# Designing a minibinder against PAI 1

The target is protease synthase and sporulation negative regulatory protein PAI 1, from Bacteroidota.

Target sequence: MNIRPVITTDIALLQAIGKQTFYETFAETNTSKDMEQYLTTSFGTAKIQQELSNPDSLFFFAEEENEVIGYLKLNFASAQTEPQDPNAMEIERIYVLKEFHGSGVGQALYQKAIEVAKERKVSYVWLGVWEKNVRALRFYQKNGFVAFDAHTFVLGSDAQTDILMKLSMF

Starting minibinder: MEVEFELDEGDPDFSEEVVAELEDGILRFKFAGKIQESPSSAVKKLLDIDSDDDDFTPEQIKEAVKKLARYIMRRYRYFF

All structures and mutation effects here come from computational predictions, not measurements.

## The second helix and the tail

The starting design is the current lead: its Q36 grazes target L155, and its helical Y76 rests on target T25 and F26. In what direction, if any, would Q36Y/Y76D move binding?

Neither way; predicted binding stays about level, and the lead is unchanged. Y36 settles against target L155, while D76 keeps only F26. An aromatic ring at binder position 76 seems dispensable, unless the two mutations offset each other.

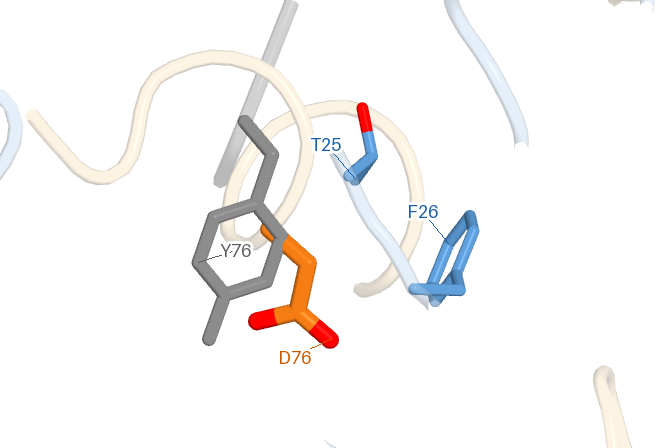
Y76D near target T25 and F26, with the old binder overlaid on the new pose (old side chain gray, new orange, target blue). Throughout, dashed lines are the polar contacts of just the one model drawn; some don't hold up in repeat predictions, and the text doesn't count them.

In the binder's second helix, R74 forms salt bridges with target E82, E90 and D162, and R75 contacts target W130 and Q160. Is binding worse or better with R74K/R75S?

Worse, by prediction. The mutant cannot be placed reliably, so its contacts are unknown. Lysine keeps the charge but may not span the acidic cluster as arginine's broad tip does, and serine is probably too short to cover target W130.

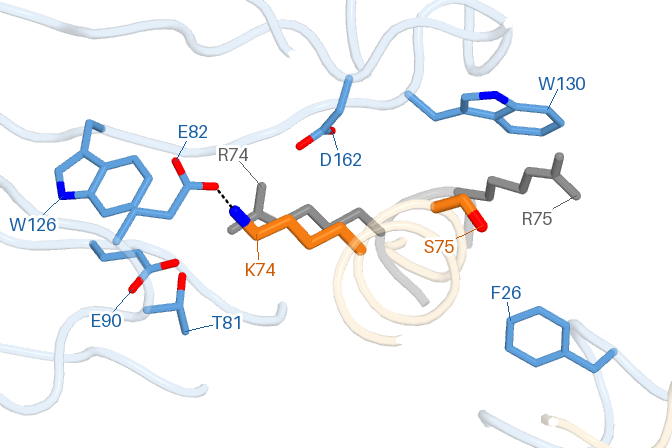
R74K/R75S with target E82, E90, W130 and D162.

In the binder's tail, R77 lies against target E92, R93 and Y95 and pairs backbones with I94, while F79 touches target H101. If we make R77S/F79E, do we lose affinity?

No, predicted affinity rises, and this mutant becomes the current lead. S77 keeps the backbone bond, while E79 pairs backbones with target I94 and V96 and leans on Y95. Removing a bulky positive side chain beside target R93 may let the tail settle along the strand, though neither mutation is tested alone.

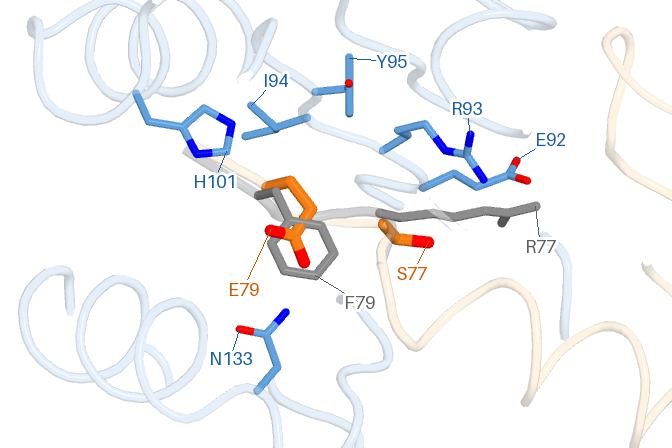
R77S/F79E with target E92, R93, I94, Y95 and H101.

Binder F14, in a loop near the N-terminus, touches target F22, Y38, S42 and F43. The tail's Y78 hydrogen-bonds to the target backbone at I91 and G128, amid largely nonpolar side chains. Would you expect F14I/Y78W to loosen the binder's hold?

Yes, the modelled hold loosens. I14 retains only target F22, and W78 contacts target I94, A136 and Y140 without the bonds to I91 and G128. Isoleucine probably covers too little surface, and tryptophan lacks tyrosine's hydroxyl.

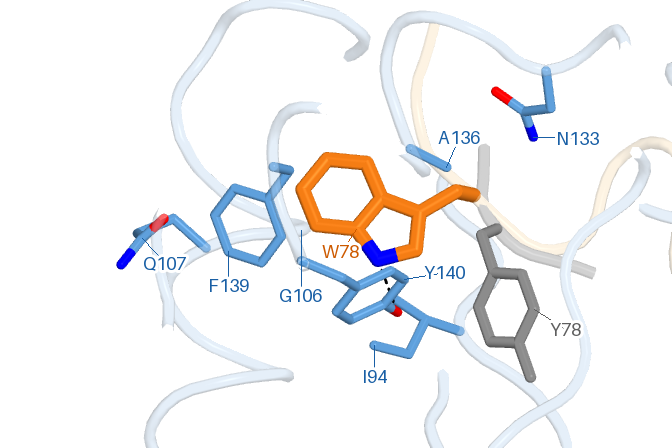
Y78W among target I94, N133, A136 and Y140.

## The N-terminal loop and contacts across the interface

Binder S15 pairs backbones with target S42, and K34, on a binder strand, only brushes target N30. Which way, if any, would S15D/K34R move binding?

Downward, in the prediction. D15 loses the backbone bond, and R34 merely skims target T29. Aspartate may disturb the loop's fit, at a cost that a salt bridge gained between binder D13 and target R93 does not repay.

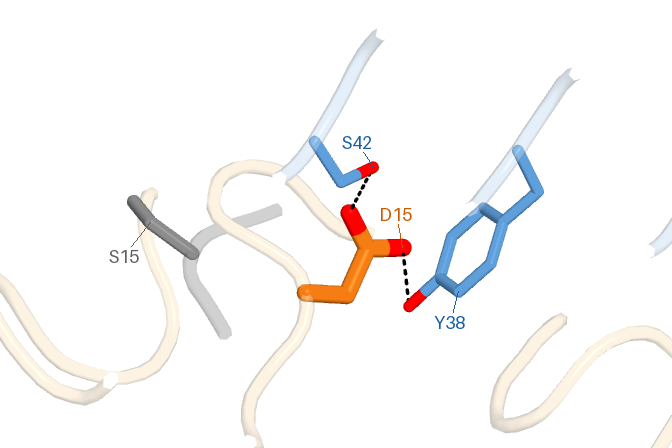
S15D beside target Y38 and S42.

The binder's loop residue D13 hardly reaches target S42 and I48, while its helical R75 rests on target W130 and hydrogen-bonds to Q160. Is binding worse or better with D13L/R75M?

Far better, as computed, making this the current lead. L13 nestles among target L14, I48, F59 and Y71, and M75 lies against target W130 and F153. Leucine likely fills a hydrophobic pocket that suits a charge poorly, while methionine fits aromatic surfaces. The credit belongs to the pair.

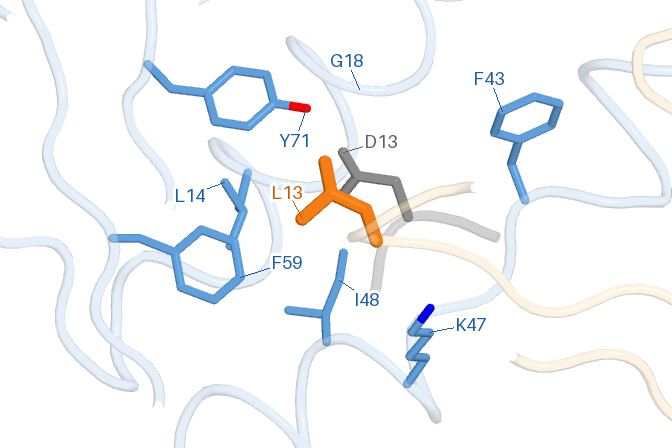
D13L among target L14, I48, F59 and Y71.

Just along the binder's loop, G10 grazes target E92, and P12 sits against target E92 and R93. If we make G10S/P12M, do we lose affinity?

Yes, predicted affinity falls sharply, and no dependable bound arrangement emerges. Glycine permits unusual backbone angles and proline restricts them, so replacing both may undo the turn that presents binder L13.

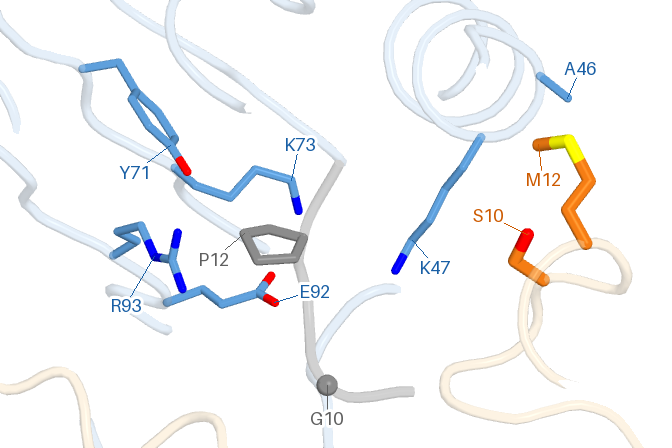
G10S/P12M overlaid on the earlier pose, near target K47, E92 and R93.

Binder P12 rests on target E92 and R93, while binder Y78 bonds to the backbone of target I91 and lies among I94, L127, V129 and Y140. Would you expect P12D/Y78R to loosen the hold?

Yes, it is predicted to loosen. D12 hydrogen-bonds to target Y71 but sits close to the like-charged E92. R78 leaves the pocket for target H101, and the tail loses bonds to target E92 and I94. Both charges look poorly matched to their sites.

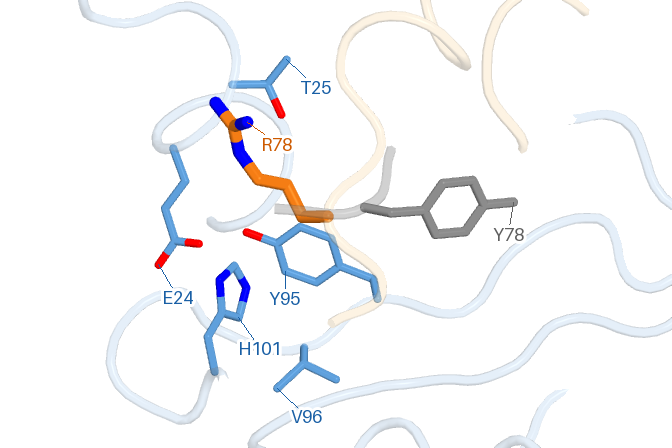
Y78R with target Y95, V96 and H101, the old binder overlaid on the new pose.

## The strand edge

Binder A32 touches target F26 from a loop, and the binder's strand residue S38 hydrogen-bonds to the backbone of target V154. In what direction, if any, would A32M/S38T move binding?

Computed binding stays roughly put, and the current lead stands. T38 keeps the bond, as a conserved hydroxyl would suggest, and M32 adds target F22. That gain may be cancelled elsewhere, since binder L13 loses target I48 and binder R74 loses its salt bridge to target D162.

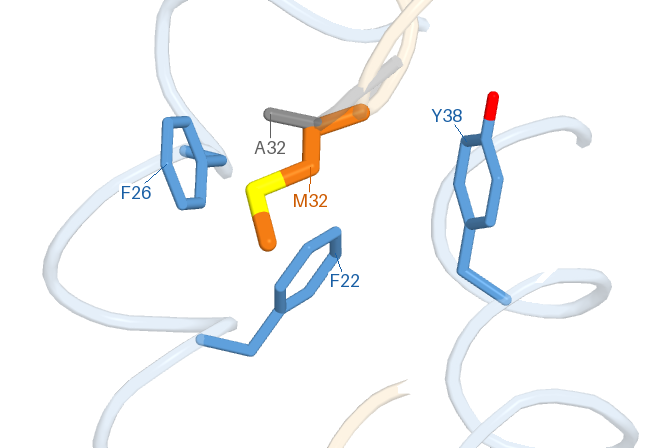
A32M near target F22, F26 and Y38.

## The loop, helix and tail together

Binder P12 meets target E92 and R93, and binder F14 now lies among target Q15, G18, F43 and I48. Is binding worse or better with P12M/F14M?

Predicted binding is worse. M12 only skims target K47 and R93, M14 shifts toward target F22, Y38 and S42, and binder D11 loses its backbone bond to target K47. Flexible side chains may define this loop less well than the rings they replace.

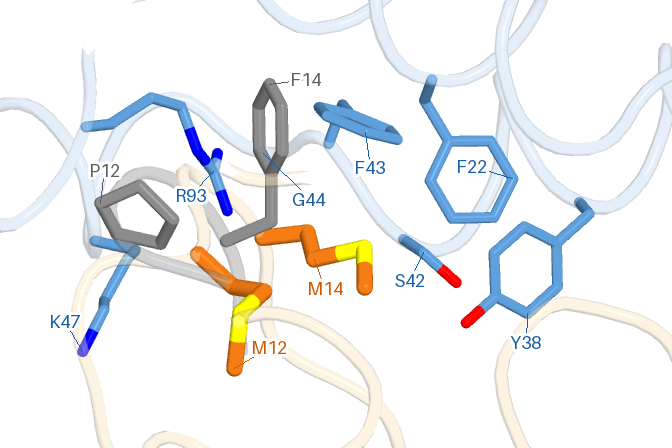
P12M/F14M with target F22, F43, K47 and R93.

Binder R74 engages the target's acidic E82, E90 and D162, and the binder's terminal F80 sits among target I94, V96, G106 and F139. If we make R74W/F80M, do we lose affinity?

Yes, expected affinity drops steeply, leaving no trustworthy placement to inspect. Tryptophan cannot form salt bridges, which is a plausible cause, although losing the ring at binder position 80 may contribute.

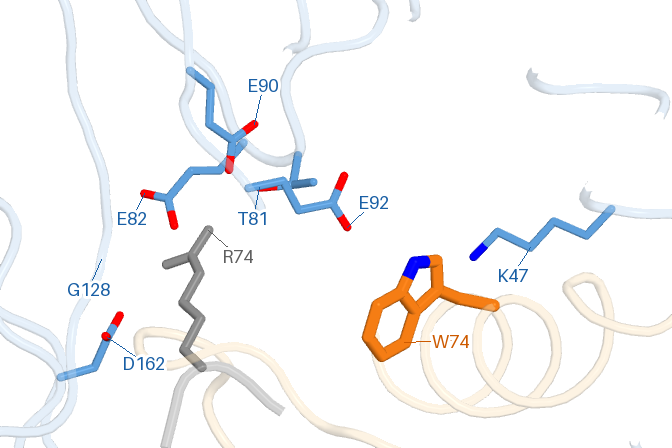
R74W overlaid on the earlier pose, beside target E82, E90 and D162.

Binder F14 contacts the patch around target F43 and I48, while binder E37 pairs backbones with target G156. Would you expect F14M/E37D to loosen the hold?

Yes, the predicted hold loosens greatly, and the bound geometry is too uncertain to read. Aspartate favors strands less than glutamate does, so a weakened strand edge might compound the loss of the loop's aromatic ring.

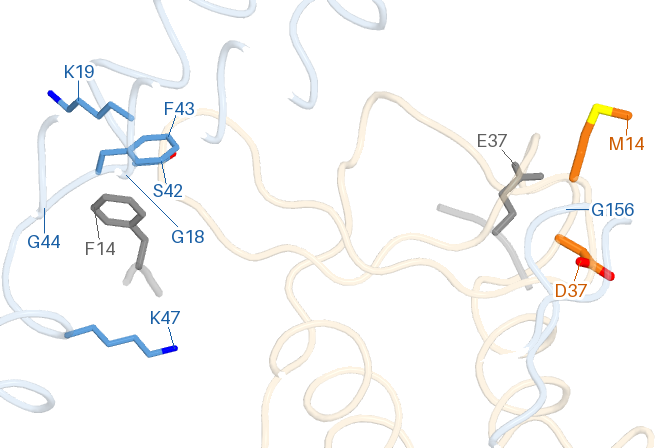
F14M/E37D overlaid on the earlier pose, with target G18, F43 and G156.

Binder F14 occupies that same patch, and the tail's S77 hydrogen-bonds to the target backbone at E92 and I94. Which way, if any, would F14Y/S77R move binding?

Downward, as modelled. Y14 shifts toward target F22 and S42, and R77 loses the hydrogen bonds, scarcely reaching target E92. This fits the earlier suggestion that arginine crowds the tail, but the added hydroxyl at binder position 14 could also be responsible.

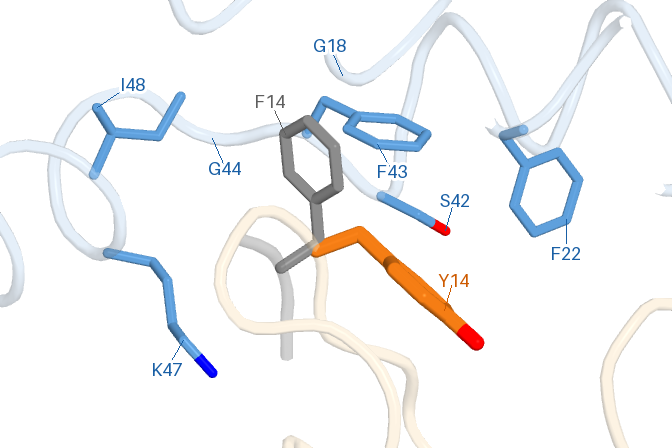
F14Y among target F22, S42, F43 and I48.

On the binder's second helix, R70 and R74 both hydrogen-bond to target T81, and R74 also bridges the acidic cluster. Is binding worse or better with R70Y/R74K?

Worse, according to the prediction. Y70 hydrogen-bonds to target T81 and E82, but K74 keeps a salt bridge only with target E90. Positive charge alone seems insufficient here, probably because arginine can bond in several directions at once.

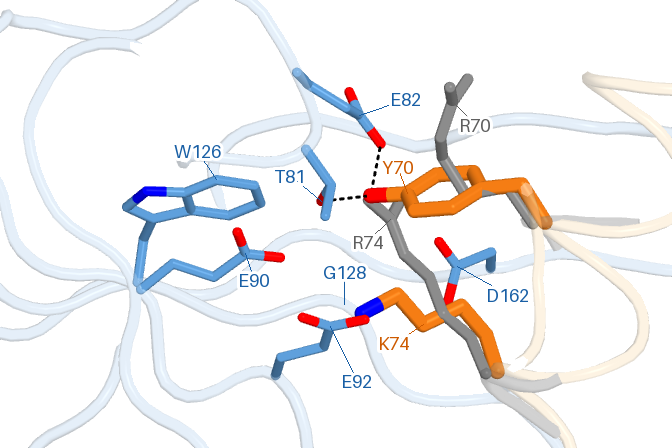
R70Y/R74K with target T81, E82, E90 and D162.

Binder P12 lies on target E92 and R93, and binder M75 on target W130 and F153. If we make P12S/M75R, do we lose affinity?

Yes, computed affinity falls a long way. S12 moves to target E51, and binder D11 loses its bond to target K47. R75 keeps target W130 and bonds to Q160 and N133, but gives up F153. A slacker loop and less nonpolar contact may both matter, though the contacts do not fully explain so large a drop.

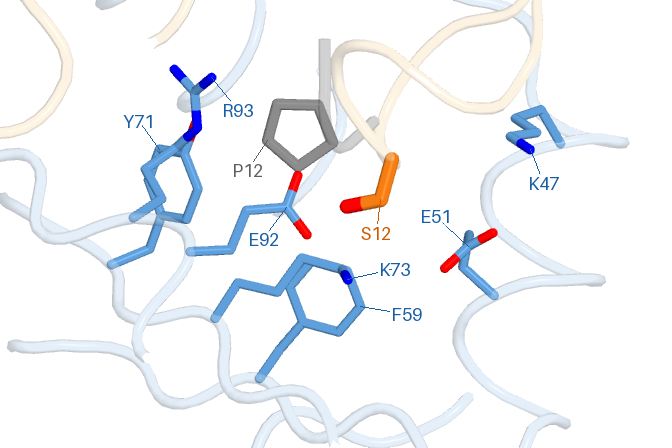
P12S near target K47, E51, E92 and R93.

Binder E37 pairs backbones with target G156, and binder S77 bonds to the target backbone at E92 and I94. Would you expect E37N/S77N to loosen the hold?

No, the predicted hold is about unchanged, and the mutant is not carried forward. Both asparagines preserve those bonds, and N77 adds one to target R93, while binder E16 and Y71 lose hydrogen bonds elsewhere. The mutated sites probably tolerate asparagine because much of their bonding runs through the backbone.

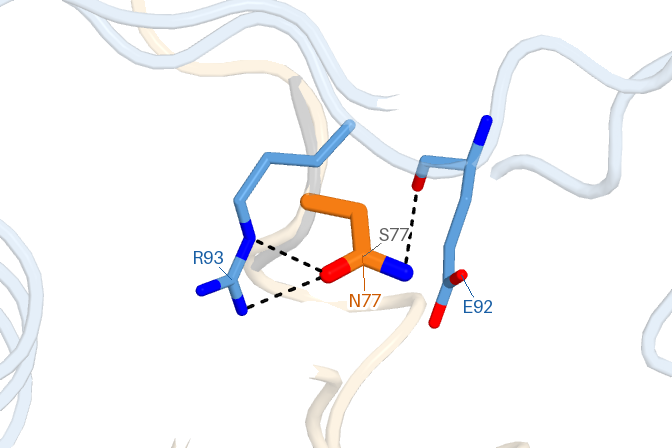
S77N beside target E92 and R93.

In the binder's second helix, Y71 contacts target H151 and F153, and M73 rests on target F26. In what direction, if any, would Y71L/M73P move binding?

Steeply downward, by prediction, with no reliable complex to examine. Proline lacks the backbone hydrogen a helix needs and may distort the segment carrying binder R74 and M75. Leucine also removes the hydroxyl available to target H151.

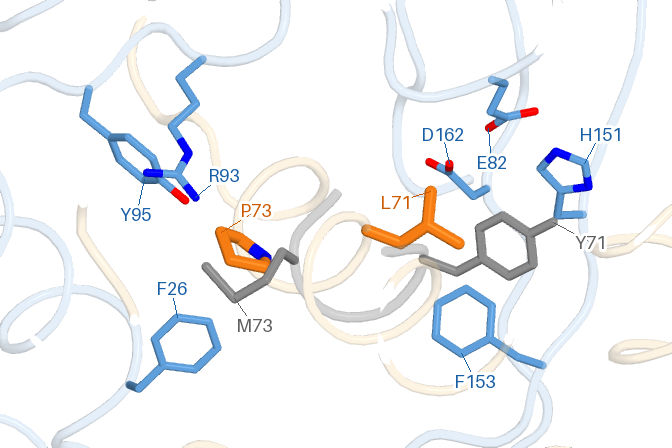
Y71L/M73P with target F26, H151 and F153.

## The whole interface

The best design carries R77S/F79E and D13L/R75M, and is predicted to bind far better than the start, with a confidently modelled interface.

Final sequence: MEVEFELDEGDPLFSEEVVAELEDGILRFKFAGKIQESPSSAVKKLLDIDSDDDDFTPEQIKEAVKKLARYIMRMYSYEF

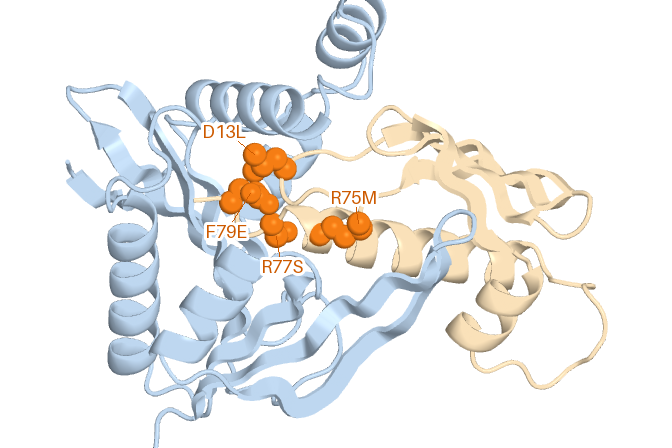
The final complex, with the target pale blue, the binder pale orange and side chains that differ from the start as orange spheres.

What does this target want from a binder? Because the mutations come in pairs, preferences at single positions are inferences. In the binder's N-terminal loop, the predictions favor proline at 12, a hydrophobic leucine at 13 and phenylalanine at 14. In its second helix, they favor arginine at 74 for target E82, E90 and D162, and methionine at 75 for target W130 and F153.

In the tail, they favor a compact polar residue at 77, serine or asparagine, with E79 pairing along the target strand, Y78 filling its pocket and F80 retained. Binder positions 32, 36, 38 and 76 appear more forgiving, and 37 accepts asparagine.

The predictions argue against proline inside the helix, against replacing binder P12, F14, R74 or Y78, and against aspartate at 13, 15 or 37 or arginine at 75 or 77.